# Fitting a nanobody to a strand edge and its neighboring side chains

An exposed protein strand poses two chemical problems for a binder. Its backbone needs hydrogen-bond partners to replace water, while the nonpolar side chains beside it need a cover of matching shape. Here the site lies on a halobacterial output domain-containing protein from Haloarculaceae, and the binder is a nanobody.

Target sequence: MRTRSMGEPQSASQAVVEAVAARAGVDPLELETPLYDAIDPDELDALLEGTNRGGRSPVEVTLRYNGYMVTVDGDLTVTITE

Starting nanobody: QVQLVESGGGVVQPGRSLRLSCAASGSTFRIYDMGWYRQAPGKQRELVASINLIDGETNYADSVKGRFTISRDNSKNTMYLQMNSLKPEDTAVYYCYAIVLVPSPPPTIVKLRYWGQGTQVTVSS

The two are predicted to dock like this:
Amino acid sequence: MRTRSMGEPQSASQAVVEAVAARAGVDPLELETPLYDAIDPDELDALLEGTNRGGRSPVEVTLRYNGYMVTVDGDLTVTITE
Amino acid sequence: QVQLVESGGGVVQPGRSLRLSCAASGSTFRIYDMGWYRQAPGKQRELVASINLIDGETNYADSVKGRFTISRDNSKNTMYLQMNSLKPEDTAVYYCYAIVLVPSPPPTIVKLRYWGQGTQVTVSS
């Protein structure tokens, strides 16, 4: 579960890194592998940019990252299943 | 990049049939898998049927086996769901989905799941 706030991530790549670090109980800088080993962060951000207007995003992205299976949508909601 | 357009929903009496269509367009990558989910009021979205577009394998929820048939027309990137012997419990919004696999730095493959906007199916007397 994720609560939005003034410090809320502005990109899908930031949302993924922050959610996984939080799930692992570490600072984002302590994560073992960087996001770009799993996906080009700029491509991830571009895929989800502009897809969240007016409701549920029509696309969801799933990738393996730091030992987790991670899904992110256009609302920047991150779901971790491992 | 992928757009999905559902059609064929409507209101029918129990025991009748409907055929849903899902047309996919706009993909620069090969669609790997397609299918249907449905969501009834107050329930979670559930898988109804799927078809792997690489090998043609199909899968069905137990509640629809023998009544529903998923198929495709490769020439049009269109998938169909033939729904026979409809029951009131089949009432739901039916959502088409498509899965695209996108290359990423090896060995990683990224999965994209696209959704349609949904089409209502209502079965009542």
């Amino acid at each position: 579960m994720r609560t939005r706030s003034m410090g809320e991530p502005q990109s899908a790549s930031q949302a993924v890194v922050e959610a996984v670090a939080a799930r692992a109980g570490v600072d984002p800088l302590e994560l073992e592998t960087p996001l770009y080993d799993a996906i080009d962060p700029d491509e991830l951000d571009a895929l989800l940019e502009g897809t969240n207007r007016g409701g549920r995003s029509p696309v969801e992205v799933t990738l393996r990252y730091n030992g987790y299976m991670v899904t992110v949508d256009g609302d920047l909601t991150v779901t971790i299943t491992e | 990049q992928v757009q999905l357009v559902e059609s064929g929903g409507g209101v029918v009496q129990p025991g009748r049939s409907l055929r849903l269509s899902c047309a996919a367009s706009g993909s620069t990558f090969r669609i790997y898998d397609m299918g249907w989910y449905r969501q009834a009021p107050g329930k979670q979205r559930e898988l109804v049927a799927s078809i792997n577009l690489i090998d043609g394998e199909t899968n069905y929820a137990d509640s629809v086996k023998g009544r529903f048939t998923i198929s495709r027309d490769n020439s049009k990137n269109t998938m169909y769901l033939q729904m026979n012997s409809l029951k009131p419990e089949d009432t739901a919004v039916y959502y088409c989905y498509a899965i695209v696999l996108v290359p990423s730095p090896p060995p990683t493959i990224v999965k994209l799941r696209y959704w349609g906007q949904g089409t209502q199916v209502t079965v009542s007397s």

All structures and binding outcomes here are computed predictions, with no measurement behind them. Numbering runs sequentially along each chain, without an antibody numbering scheme.

The starting binder makes most of its contacts through its third binding loop, CDR3. Its Lys111, Arg113 and framework Trp115 pair backbone to backbone with the target's Thr62, Glu60 and Pro58, respectively. Mutations are always in the binder, and each variant is compared with the template, the best design so far.

## R113N + Y114D

Does R113N + Y114D weaken binding?

Result: Yes, it is predicted to. In the template, CDR3 residue Arg113 pairs with target Glu60, and Tyr114 rests against target Val59. The variant has no reliable pose. Aspartate is a poor cover for valine, though either mutation could be responsible.

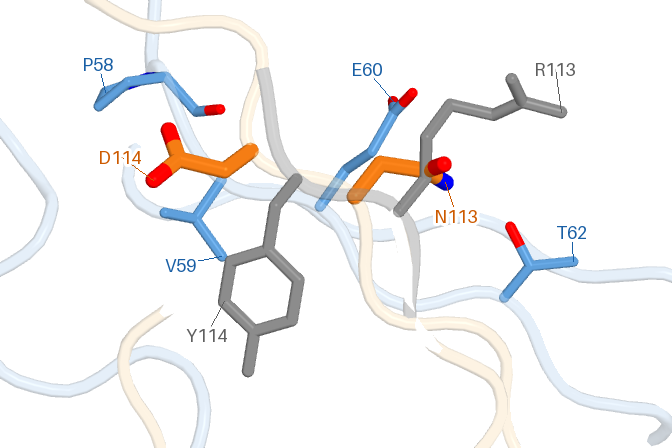
R113N + Y114D near target Pro58, Val59, Glu60 and Thr62, with old side chains gray, new ones orange and target residues blue. The close-ups each come from a single predicted structure, whose polar contacts are dashed; some don't hold up in repeat predictions, and the text doesn't count them.

## S104K + L112R + R113K + Y114W

Is S104K + L112R + R113K + Y114W likely to hurt the interaction?

Result: Yes, it likely hurts badly. Among these CDR3 residues, Ser104 hydrogen-bonds to the backbone of target Ala38, and Leu112 lies against target Leu47 and Val61. No dependable pose remains. Arginine's charge may suit that oily patch poorly, but the effects cannot be separated.

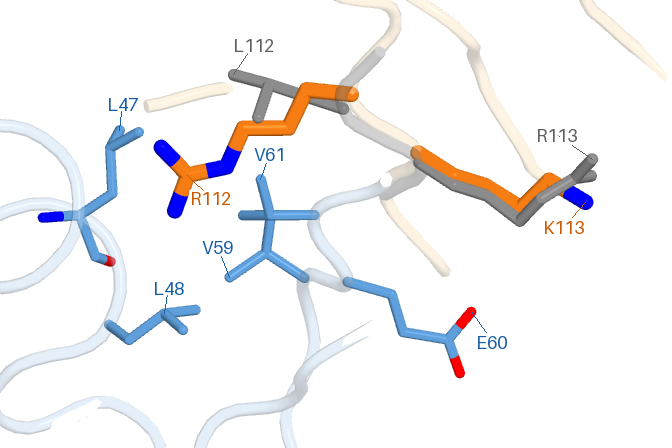
L112R and R113K laid onto the template's pose, near target Leu47, Val59, Glu60 and Val61.

## Y114T

How does Y114T change binding?

Result: It erodes predicted binding, and the pose becomes uncertain. Threonine is much shorter than tyrosine and probably cannot replace the ring's broad surface against target Val59.

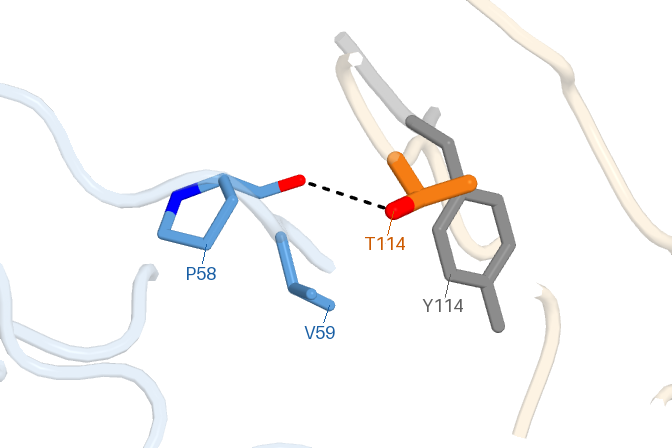
Y114T beside target Pro58 and Val59.

## R113H

Does R113H weaken binding?

Result: Yes, in the model, which finds no convincing pose. Histidine could still offer the backbone bond to target Glu60, so the side chain seems to matter too. Arginine's length and positive charge may complement the glutamate.

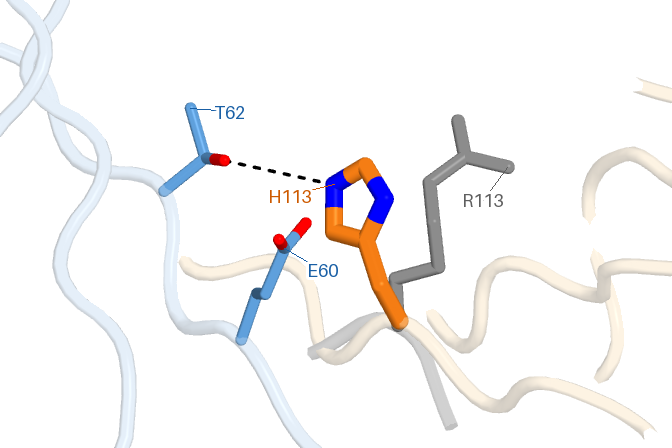
R113H beside target Glu60 and Thr62.

## S104R + P105L + L112G + R113A

Could S104R + P105L + L112G + R113A hurt the interaction?

Result: Yes, a large loss is predicted, with no trustworthy pose. Pro105 only grazes target Tyr36 and Asp37 in the template. Glycine at 112 removes the side chain covering target Leu47 and Val61, one plausible cause among several.

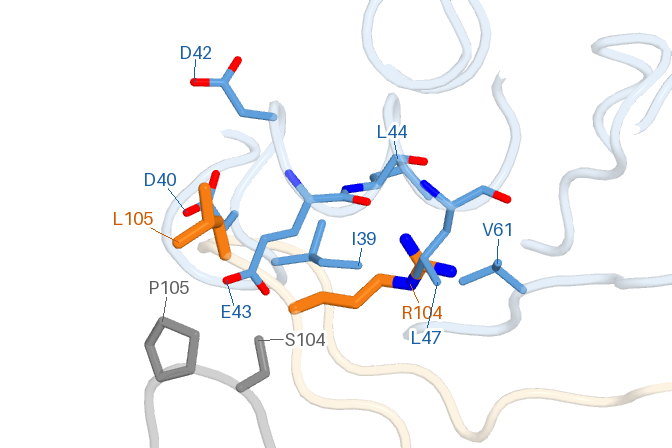
S104R and P105L laid onto the template's pose, near target Ile39, Asp40, Asp42 and Glu43.

## V110L + R113G

What does V110L + R113G do to binding?

Result: It sharply erodes computed binding and leaves the pose unresolved. In the template, CDR3 residue Val110 packs against target Ile39. Leucine reshapes that contact, while glycine may loosen the backbone that pairs with target Glu60.

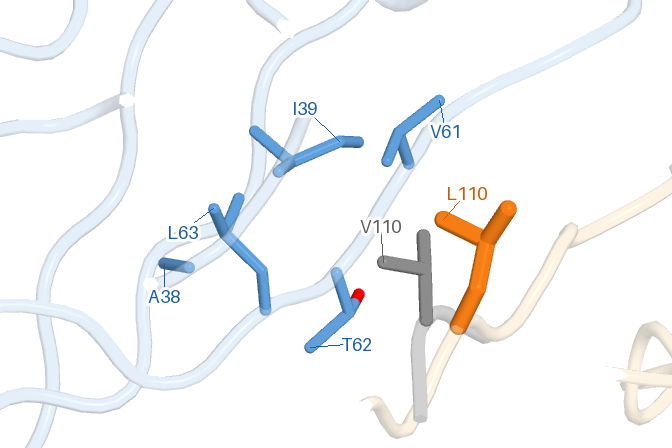
V110L near target Ala38, Ile39, Val61 and Leu63.

## V110N

Does V110N weaken binding?

Result: Yes, weaker binding is expected, and no pose stands out. A polar amide replacing valine would likely give up water without finding a hydrogen-bond partner on target Ile39.

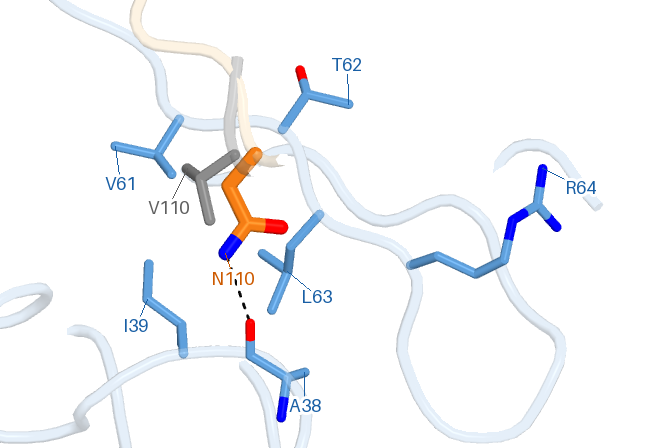
V110N near target Ile39, Val61 and Leu63.

## T108N

Is T108N likely to hurt the interaction?

Result: No, it should help greatly. At this CDR3 position, asparagine packs against target Ala38 just as threonine does. Elsewhere, binder Leu4 gains a backbone hydrogen bond to target Ser57. The local contact does not explain so large a gain, though the loop may settle differently. This variant becomes the template.

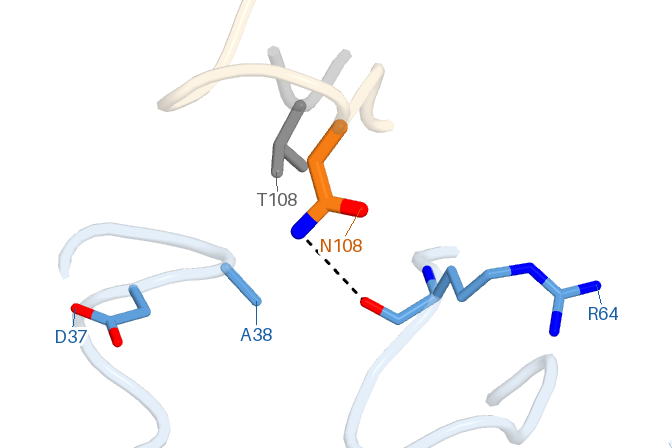
T108N near target Asp37, Ala38 and Arg64.

## P106G + V110I

How does P106G + V110I change binding?

Result: It boosts predicted binding. In CDR3, Pro106 has no steady target contact, whereas Gly106 brushes target Asp37. Ile110 keeps valine's contact with target Ile39, while binder Asn108 stops packing against target Ala38. A more flexible loop or isoleucine's extra carbon could account for the gain. Both mutations are carried forward.

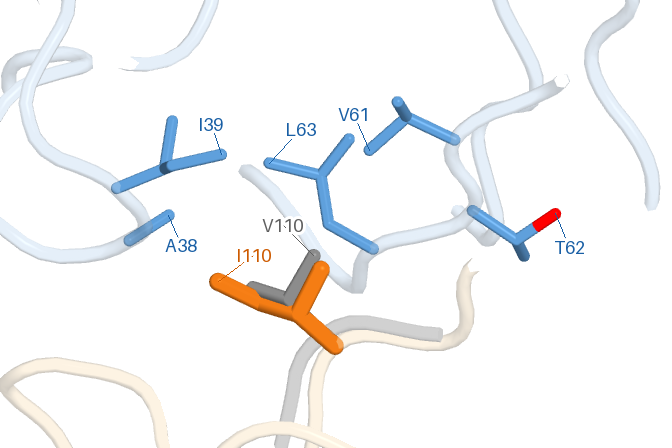
V110I near target Ala38, Ile39, Val61 and Leu63.

## F29S + M34V + N52Y + T58I

Does F29S + M34V + N52Y + T58I weaken binding?

Result: Yes, the model says it does. These CDR1 and CDR2 positions make no steady target contact before or after, so the contacts offer no explanation.

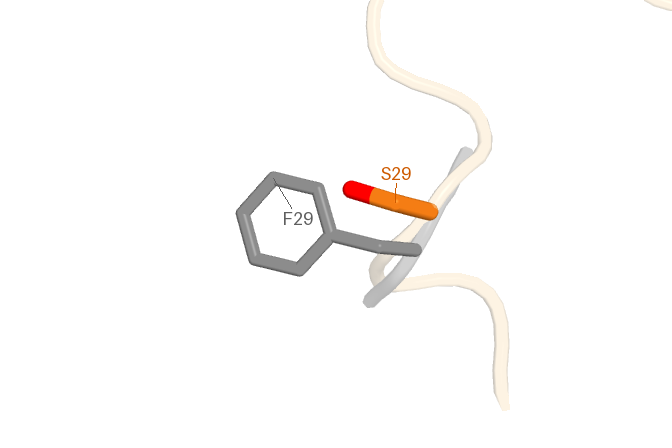
F29S, with no target residue close enough to draw.

## I110L

Might I110L hurt the interaction?

Result: Yes, it likely does. Leucine keeps the contact with target Ile39 and also reaches Leu63. Binder Asn108 gains a hydrogen bond to the backbone of target Ala38, and binder Leu112 meets target Val59. The added contacts do not explain a loss. Valine and isoleucine both branch next to the backbone, which favors an extended strand and may suit this position better.

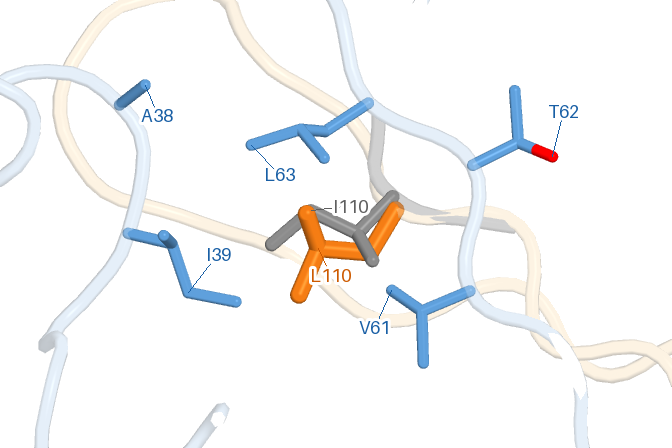
I110L near target Ile39, Val61 and Leu63.

## N108D + I110V + R113A + Y114R

What does N108D + I110V + R113A + Y114R do to binding?

Result: It severely erodes modelled binding, and the binder can no longer be placed reliably. Asn108 lightly touches target Arg64 in the template, but an acid there is not enough to offset the set. Removing the arginine at target Glu60 and the ring at target Val59 may both contribute.

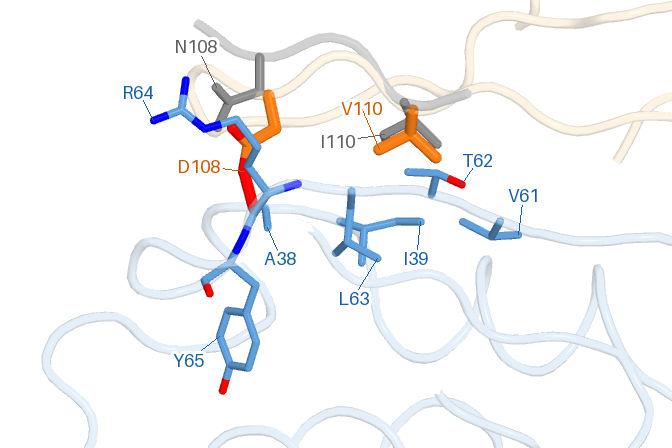
I110V and N108D near target Ala38, Ile39, Leu63 and Arg64.

## G106F + Y114L

Does G106F + Y114L weaken binding?

Result: Yes, by a wide predicted margin. Phe106 presses against target Asp37, which glycine only brushes, and Leu114 still meets target Val59. Binder Asn108 gains a bond to the target's Ala38 backbone, but binder Leu4 loses its bond to target Ser57, and binder Arg45 nears the like-charged target Arg56. An oily ring against an acid, or a poorer cover for the valine, could be the cost.

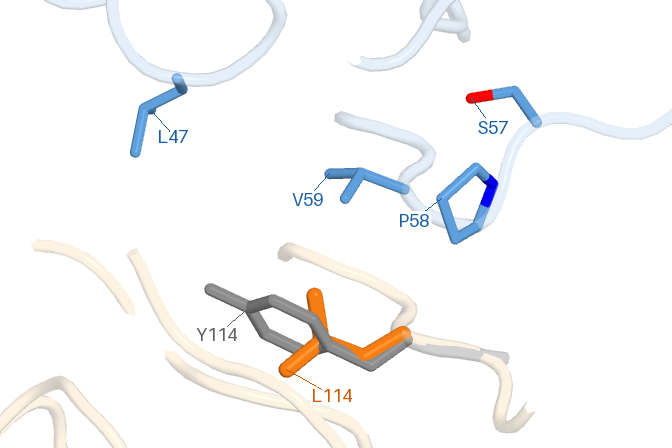
Y114L near target Leu47, Ser57, Pro58 and Val59.

## S104G

Is S104G likely to hurt the interaction?

Result: No, it should actually help. Ser104 now only skims target Ala38, and glycine gives up that contact. Meanwhile, binder Asn108 gains a hydrogen bond to the backbone of target Asp37, suggesting that a freer loop positions it better. This variant becomes the template.

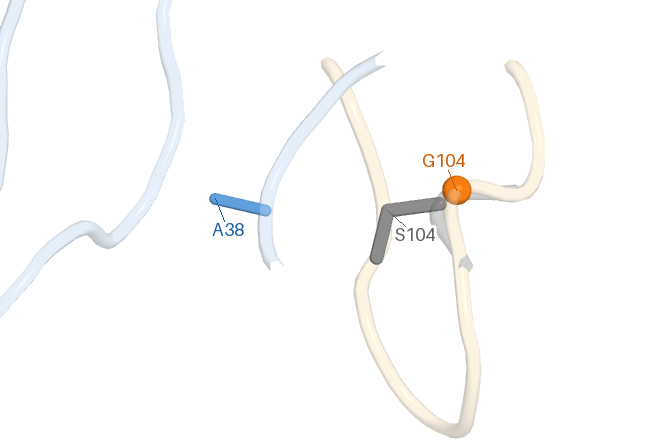
S104G beside target Ala38.

## R30S + T58I + I99D + P107G

How does R30S + T58I + I99D + P107G change binding?

Result: It boosts computed binding. These positions span all three binding loops, and none steadily touches the target before or after. Binder Asn108 trades its bond to target Asp37 for bonds to the backbones of Ala38 and Arg64, while binder Leu4 releases target Ser57. The effect appears indirect, and no single mutation can be credited. All four are carried forward.

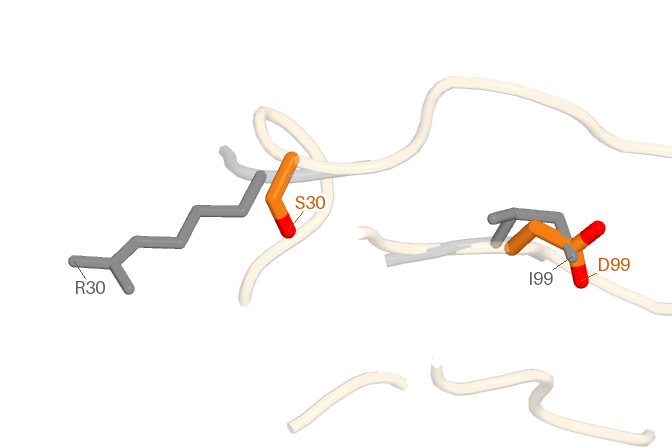
R30S and I99D, with no target residue close enough to draw.

## I54P + I109P

Does I54P + I109P weaken binding?

Result: No, predicted binding looks about the same. Position 54 in CDR2 stays out of steady contact. In CDR3, Ile109 grazes target Thr62 and Leu63, and proline grazes only Thr62. Binder Asn108 loses both its bonds, while binder Leu4 and Gly106 gain backbone bonds to target Ser57 and Asp37, perhaps an even trade. The template is unchanged.

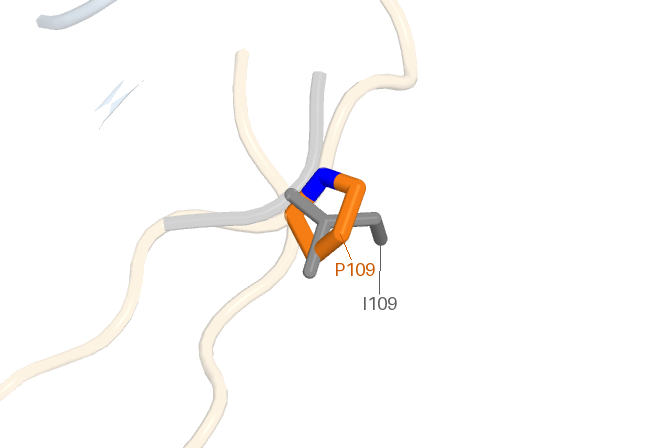
I54P + I109P, showing I109P with no target residue close enough to draw.

## R113Y

Could R113Y hurt the interaction?

Result: Yes, it likely hurts a great deal. Tyrosine preserves the backbone pairing with target Glu60, yet binder Trp115 loses a hydrogen bond to that residue, and binder Lys111 stops packing against target Thr62. Arginine's side chain may help organize its neighbors as well as complementing the acid.

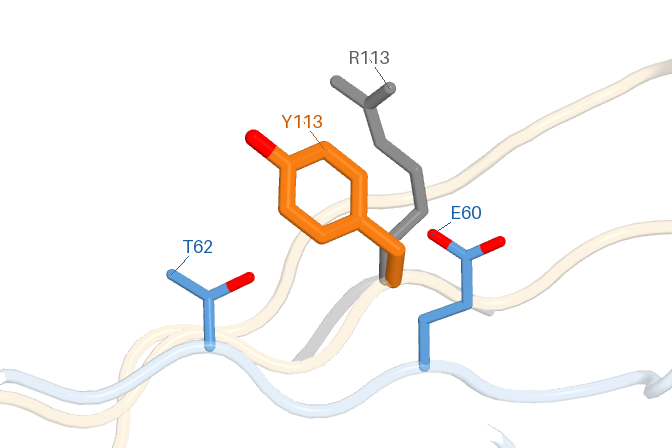
R113Y beside target Glu60 and Thr62.

## What this target asks of a binder

The best design carries R30S + T58I + I99D + S104G + P106G + P107G + T108N + V110I. It is predicted to bind far better than the start, and its modelled interface is confident.

Final nanobody: QVQLVESGGGVVQPGRSLRLSCAASGSTFSIYDMGWYRQAPGKQRELVASINLIDGEINYADSVKGRFTISRDNSKNTMYLQMNSLKPEDTAVYYCYADVLVPGPGGNIIKLRYWGQGTQVTVSS

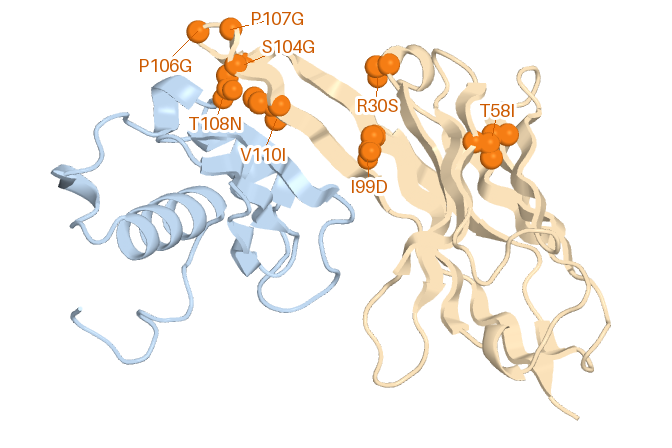
The final complex, with the target pale blue, the binder pale orange and side chains that differ from the start as orange spheres.

The predictions favor an extended binder segment whose Lys111, Arg113 and Trp115 pair with the backbone of target Thr62, Glu60 and Pro58. Between them, binder Ile110, Leu112 and Tyr114 cover target Ile39, Val61 and Val59. Position 110 appears to want a nonpolar side chain branched near the backbone, and 113 an arginine, since every variant replacing it fares worse. Leucine at 112 and tyrosine at 114 are worth keeping, although 112 changes only in combinations and threonine is the only substitution tested alone at 114.

Earlier in the loop, the predictions favor Gly104 and Asn108, whose final hydrogen bonds reach the backbone of target Ala38 and Arg64. Binder Pro105 lies across target Asp37, Ala38 and Ile39. Glycines at 106 and 107 accompany gains, but only alongside other mutations.

The predictions argue against polar or charged groups on the nonpolar contacts, leucine at 110, and histidine or tyrosine at 113. They also caution against judging a design by added contacts alone, since several variants gain contacts and still lose predicted binding.